Q: How can a nanobody grip a surface that mixes acidic and greasy helical side chains with the loose backbone of a chain end? The target is a PRC-barrel domain-containing protein from Methylobacteriaceae.

Target: MSDAHMTSAPSHPFIESSRVEGTAVYDANGKQIGVIKRLVIEKVNGNVAYAVTSFRKFIGGSSESHTIPWSYLHYDLGLQGYRTNITEEQLHNAPEFSRRDDHLISGQEWELLAEYYAGPL

Starting nanobody: DVQLVESGGGLVQPGGSLRLSCAASESIAGIRLLAWYRQGPGEQRELVAVISSRGITAYADSVKGRFTISRDNAKNMVYLLMSNLRPEDTAVYYCNRLGRTPWGQGTQVTVSS

A: We can compare edits against the template, the best design so far, numbering each chain sequentially. Every structure and binding effect here is computed, not measured.

Q: The first trial changes the binder's R to E at position 32 and L to F at position 98. What happens?

A: R32, in CDR1, hydrogen-bonds to target G119's backbone and rests on L121; L98, in CDR3, meets target Y116. The modelled interaction gets weaker, with no reliable pose. Charge reversal near an acidic surface may contribute.

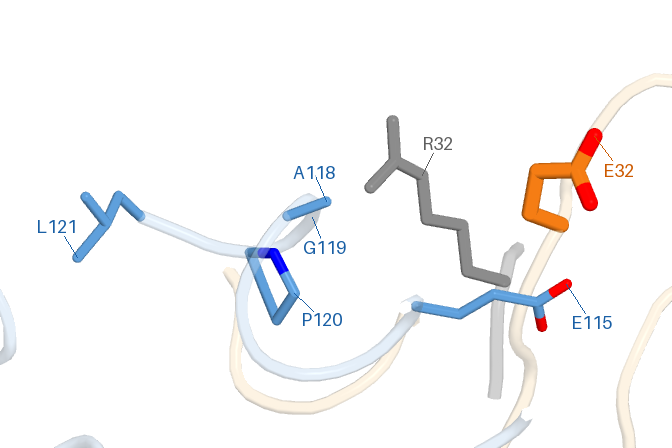
Binder position 32, R (gray) to E (orange), with target G119 and L121 (blue). Only one of the repeated predictions is pictured each time, with dashes for its possible hydrogen bonds; some don't hold up in repeat predictions, and the text doesn't count them.

Q: And R to F at position 32 alone?

A: Replacing that backbone-bonding arginine scores below the template. Placement is uncertain, but phenylalanine's side chain cannot donate hydrogen bonds, a likely cost.

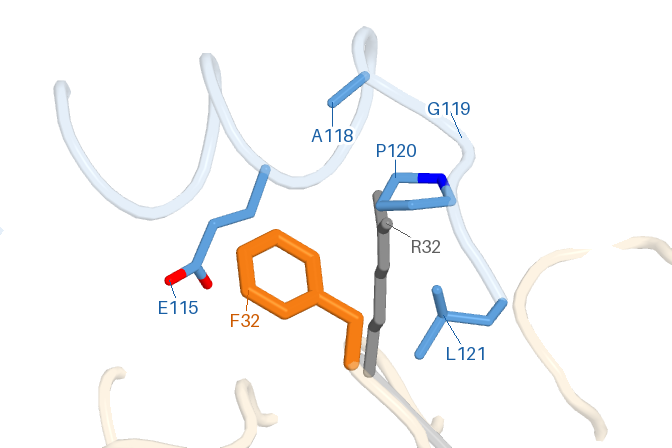
R to F at position 32, with target G119 and L121.

Q: What about G to T at position 30, R to M at position 97 and R to Y at position 100?

A: G30 grazes target L121, and both CDR3 arginines graze target P120. The modelled interaction gets stronger, making this the template. T30 and M97 skim target L121, Y100 finds no steady partner, and binder L33 gains target E115. These contacts don't clearly explain the improvement.

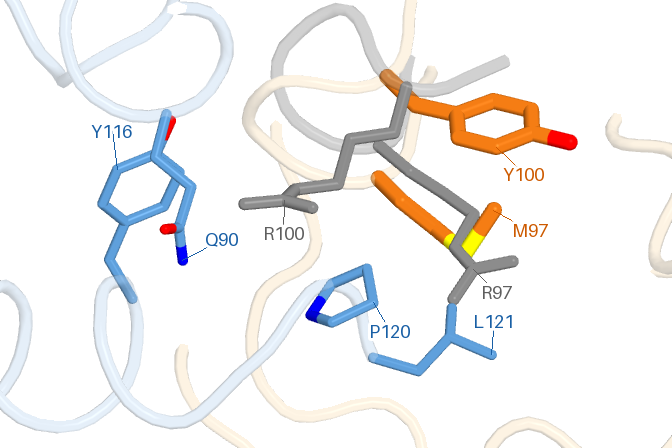
R to M at position 97 and R to Y at position 100, with target P120 and L121.

Q: R to K at position 32, with Y to R at position 100?

A: R32 bonds to the backbone of target G119 and L121, while Y100 remains unengaged. The pair is predicted to be deleterious and leaves the pose unresolved. Lysine may not reproduce arginine's spread of hydrogen bonds.

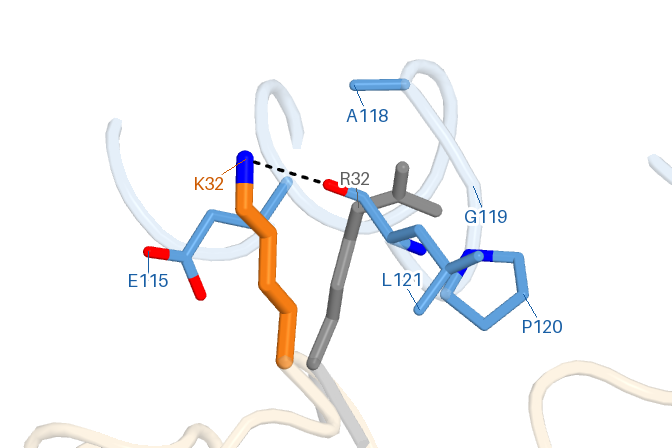
R to K at position 32, with target G119 and L121.

Q: T to E at position 57, L to E at position 98 and T to A at position 101?

A: L98 lies against target P95 and Y116; T57 brushes target Q108 and L112, and T101 target E89 and N93. This scores far below the template, without a dependable pose. The acidic target may repel the added carboxylates.

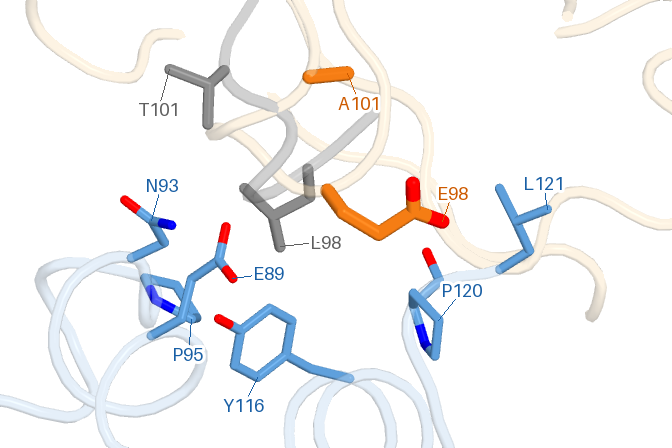
L to E at position 98 and T to A at position 101, overlaid on the template pose with target E89 and Y116.

Q: S to P at position 52, L to W at position 98 and G to R at position 99?

A: S52, in CDR2, skims target L112 and E115; L98 meets target P95 and Y116, and G99 grazes target N93 and Y116. The modelled interaction gets much weaker. With placement uncertain, CDR3 crowding and proline's rigidity are both plausible causes.

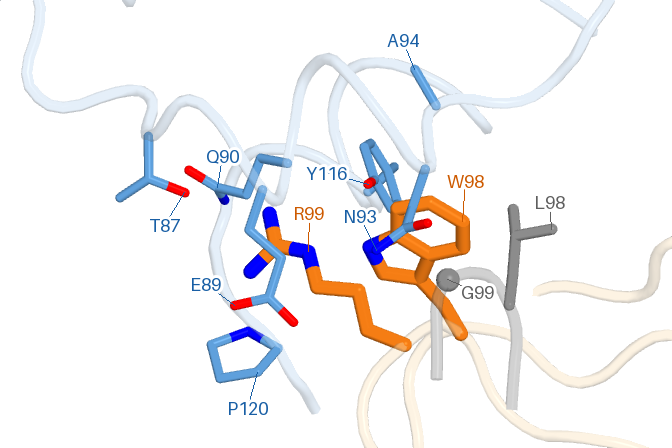
L to W at position 98 and G to R at position 99, overlaid on the template pose with target N93 and Y116.

Q: R to S at position 32, plus S to M at position 52?

A: R32 holds the target's tail, while S52 only brushes its helix. The variant scores far below the template and has no convincing pose. Serine is probably too short to replace arginine.

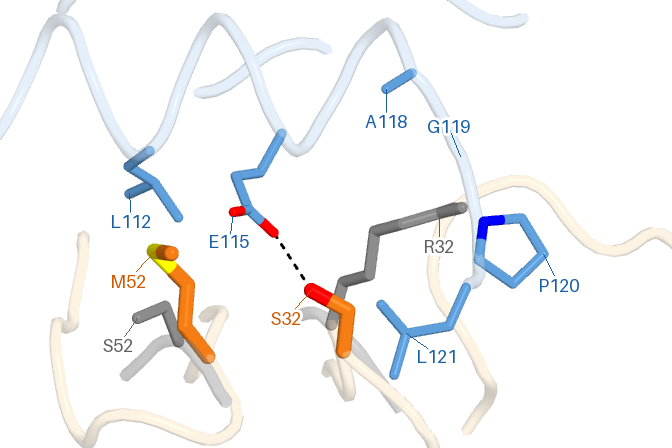
R to S at position 32 and S to M at position 52, with target L112 and L121.

Q: R to Y at position 54 and I to Q at position 56?

A: In CDR2, R54 forms a salt bridge with target E111, and I56 nestles against target Q108, E111 and L112. The prediction is strongly deleterious. No clear pose emerges; losing the charge pair, the greasy contact or both could be responsible.

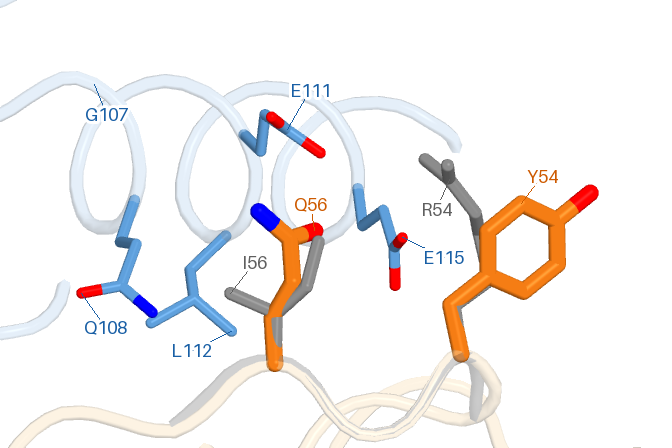
R to Y at position 54 and I to Q at position 56, overlaid on the template pose with target E111 and L112.

Q: S to N at position 52 and T to L at position 57?

A: Both old residues lightly touch the target helix around L112. This scores above the template and replaces it. N52 hydrogen-bonds to target E111 and E115 and presses on L112, which L57 merely grazes. Binder R32 and D61 also gain backbone hydrogen bonds. The amide's reach probably helps, though neither edit is isolated.

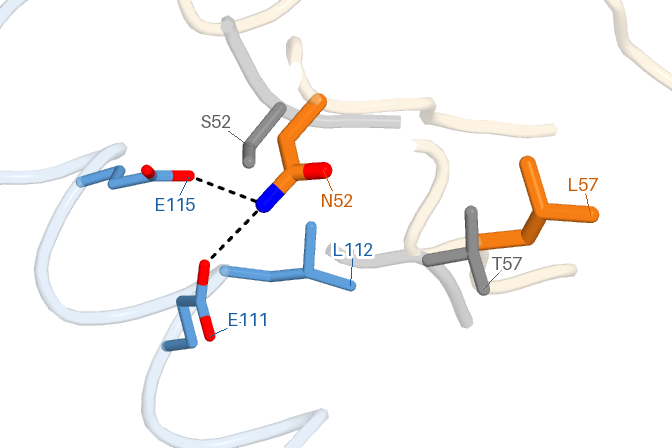
S to N at position 52 and T to L at position 57, with target E111, L112 and E115.

Q: T to V at position 30 and Y to R at position 100?

A: T30 skims the target's tail. Y100 now hydrogen-bonds to target Q90 and Y116's backbone, and lies against Y116, G119 and P120. The pair is predicted to be neutral, so the template stays. V30 has no stable contact and R100 just brushes target P120, suggesting that tyrosine's contacts are dispensable.

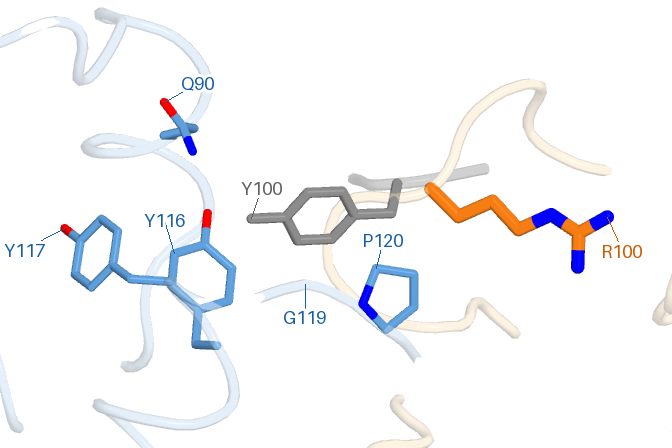
Y to R at position 100, with target Q90, Y116 and P120.

Q: R to K at position 32 and L to V at position 33?

A: R32 engages target E115, P120 and L121; L33 covers target E115 and Y116. The modelled interaction gets far weaker. K32 only grazes target P120, and V33 misses target Y116, so both probably lack the necessary reach.

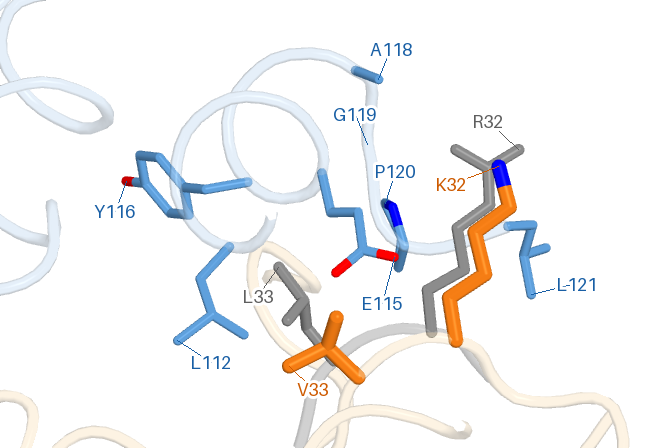
R to K at position 32 and L to V at position 33, with target Y116 and P120.

Q: L to H at position 33 alone?

A: Exchanging the leucine on target E115 and Y116 scores far below the template. The pose is unreliable, but a polar ring likely fits this spot poorly.

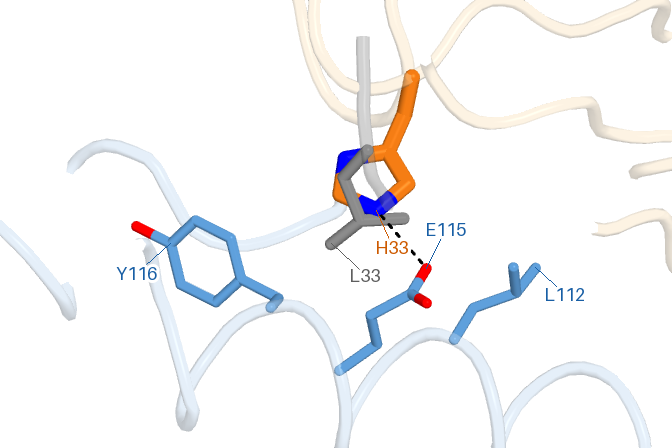
L to H at position 33, with target E115 and Y116.

Q: L to G at position 98?

A: L98 leans on target Y116. The modelled interaction gets much stronger, and this becomes the template. G98 scarcely touches target N93 and Y116, so its contacts don't explain the gain. Glycine may relieve crowding or let CDR3 bend more favorably.

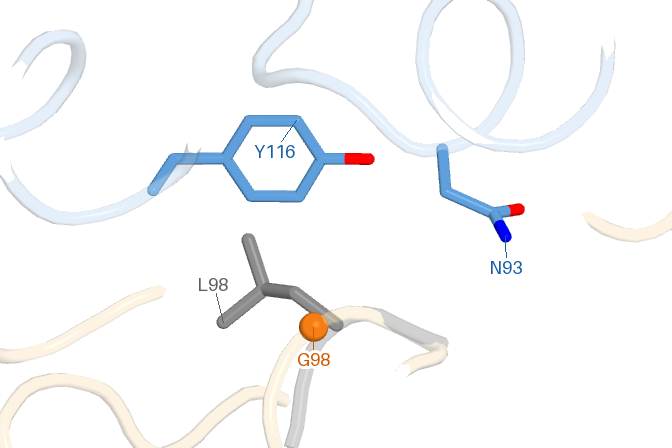
L to G at position 98, with target N93 and Y116.

Q: I to Y at position 31 and R to E at position 32?

A: I31 brushes target P120, while R32 bonds along the target backbone from A118 to L121. These edits are predicted to be highly deleterious, with no trustworthy pose. Glutamate's side chain cannot donate those bonds and may repel target E115.

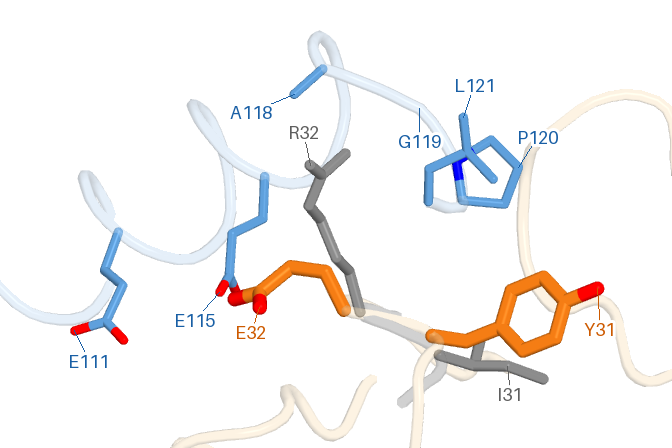
I to Y at position 31 and R to E at position 32, overlaid on the template pose with target E115 and P120.

Q: N to I at position 52, A to I at position 58 and G to L at position 98?

A: N52 bonds to target E111 and E115, A58 sits on target F97, and G98 skims target N93 and Y116. The result scores far below the template. I52 loses those bonds, I58 moves to target Q108 and L112, and L98 meets target L112. Binder L33 also loses target Y116, suggesting that added bulk shifts the interface.

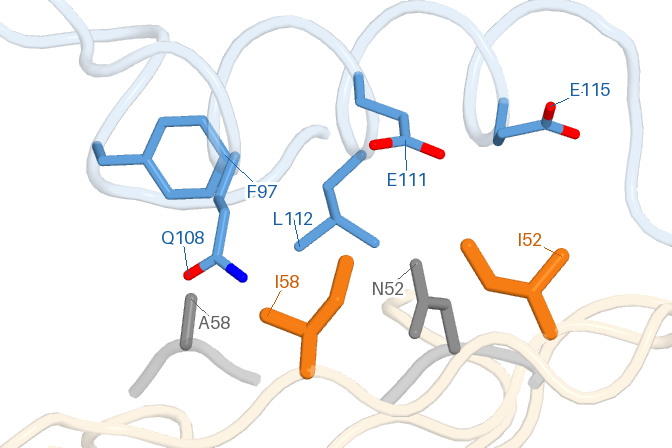
N to I at position 52 and A to I at position 58, with target F97, L112 and E115.

Q: R to S at position 32, N to Y at position 52 and A to L at position 58?

A: The old residues hold the target's tail, its helical glutamates and its F97, respectively. The modelled interaction weakens sharply, leaving placement uncertain. Lost hydrogen bonds and crowding could both contribute.

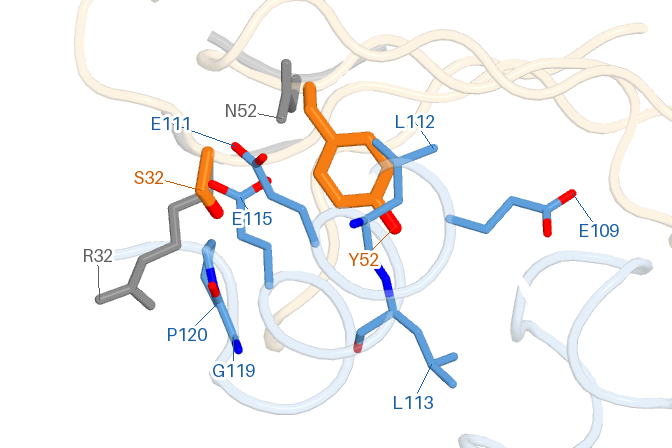
R to S at position 32 and N to Y at position 52, overlaid on the template pose with target E111 and E115.

Q: N to T at position 52?

A: N52 bridges target E111 and E115. Threonine scores below it. T52 still rests against target L112 and E115 but makes neither hydrogen bond, probably because it is shorter.

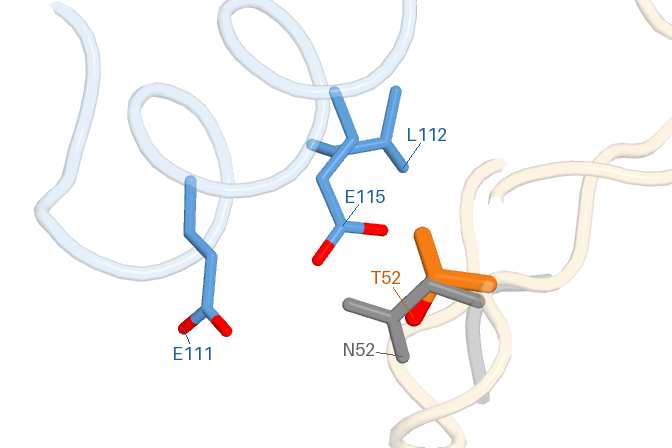
N to T at position 52, with target E111, L112 and E115.

Q: Which design comes out best?

A: The one carrying T30, N52, L57, M97, G98 and Y100. It scores far above the start, with a confidently predicted interface.

Final nanobody: DVQLVESGGGLVQPGGSLRLSCAASESIATIRLLAWYRQGPGEQRELVAVINSRGILAYADSVKGRFTISRDNAKNMVYLLMSNLRPEDTAVYYCNMGGYTPWGQGTQVTVSS

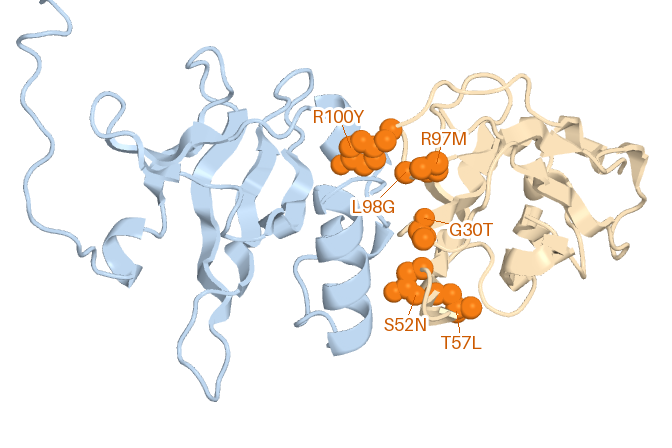
The final complex, with the target pale blue, the binder pale orange and changed side chains as orange spheres.

Q: What does this target want from a binder?

A: The predictions favor arginine at binder position 32 to hydrogen-bond the target's tail, leucine at 33 against target E115 and Y116, asparagine at 52 to bridge target E111 and E115, and glycine at 98. Less directly, they support a positive charge at 54 for target E111, a greasy residue at 56 for target L112, and a small one at 58 against target F97. Binder framework residues, including Y37, L47 and D61, add contacts whose importance is untested.

The predictions disfavor replacing binder R32, putting a polar ring at 33 or losing the hydrogen bonds at 52. Bulk at 98 and extra acidic residues facing this acidic surface also look best avoided.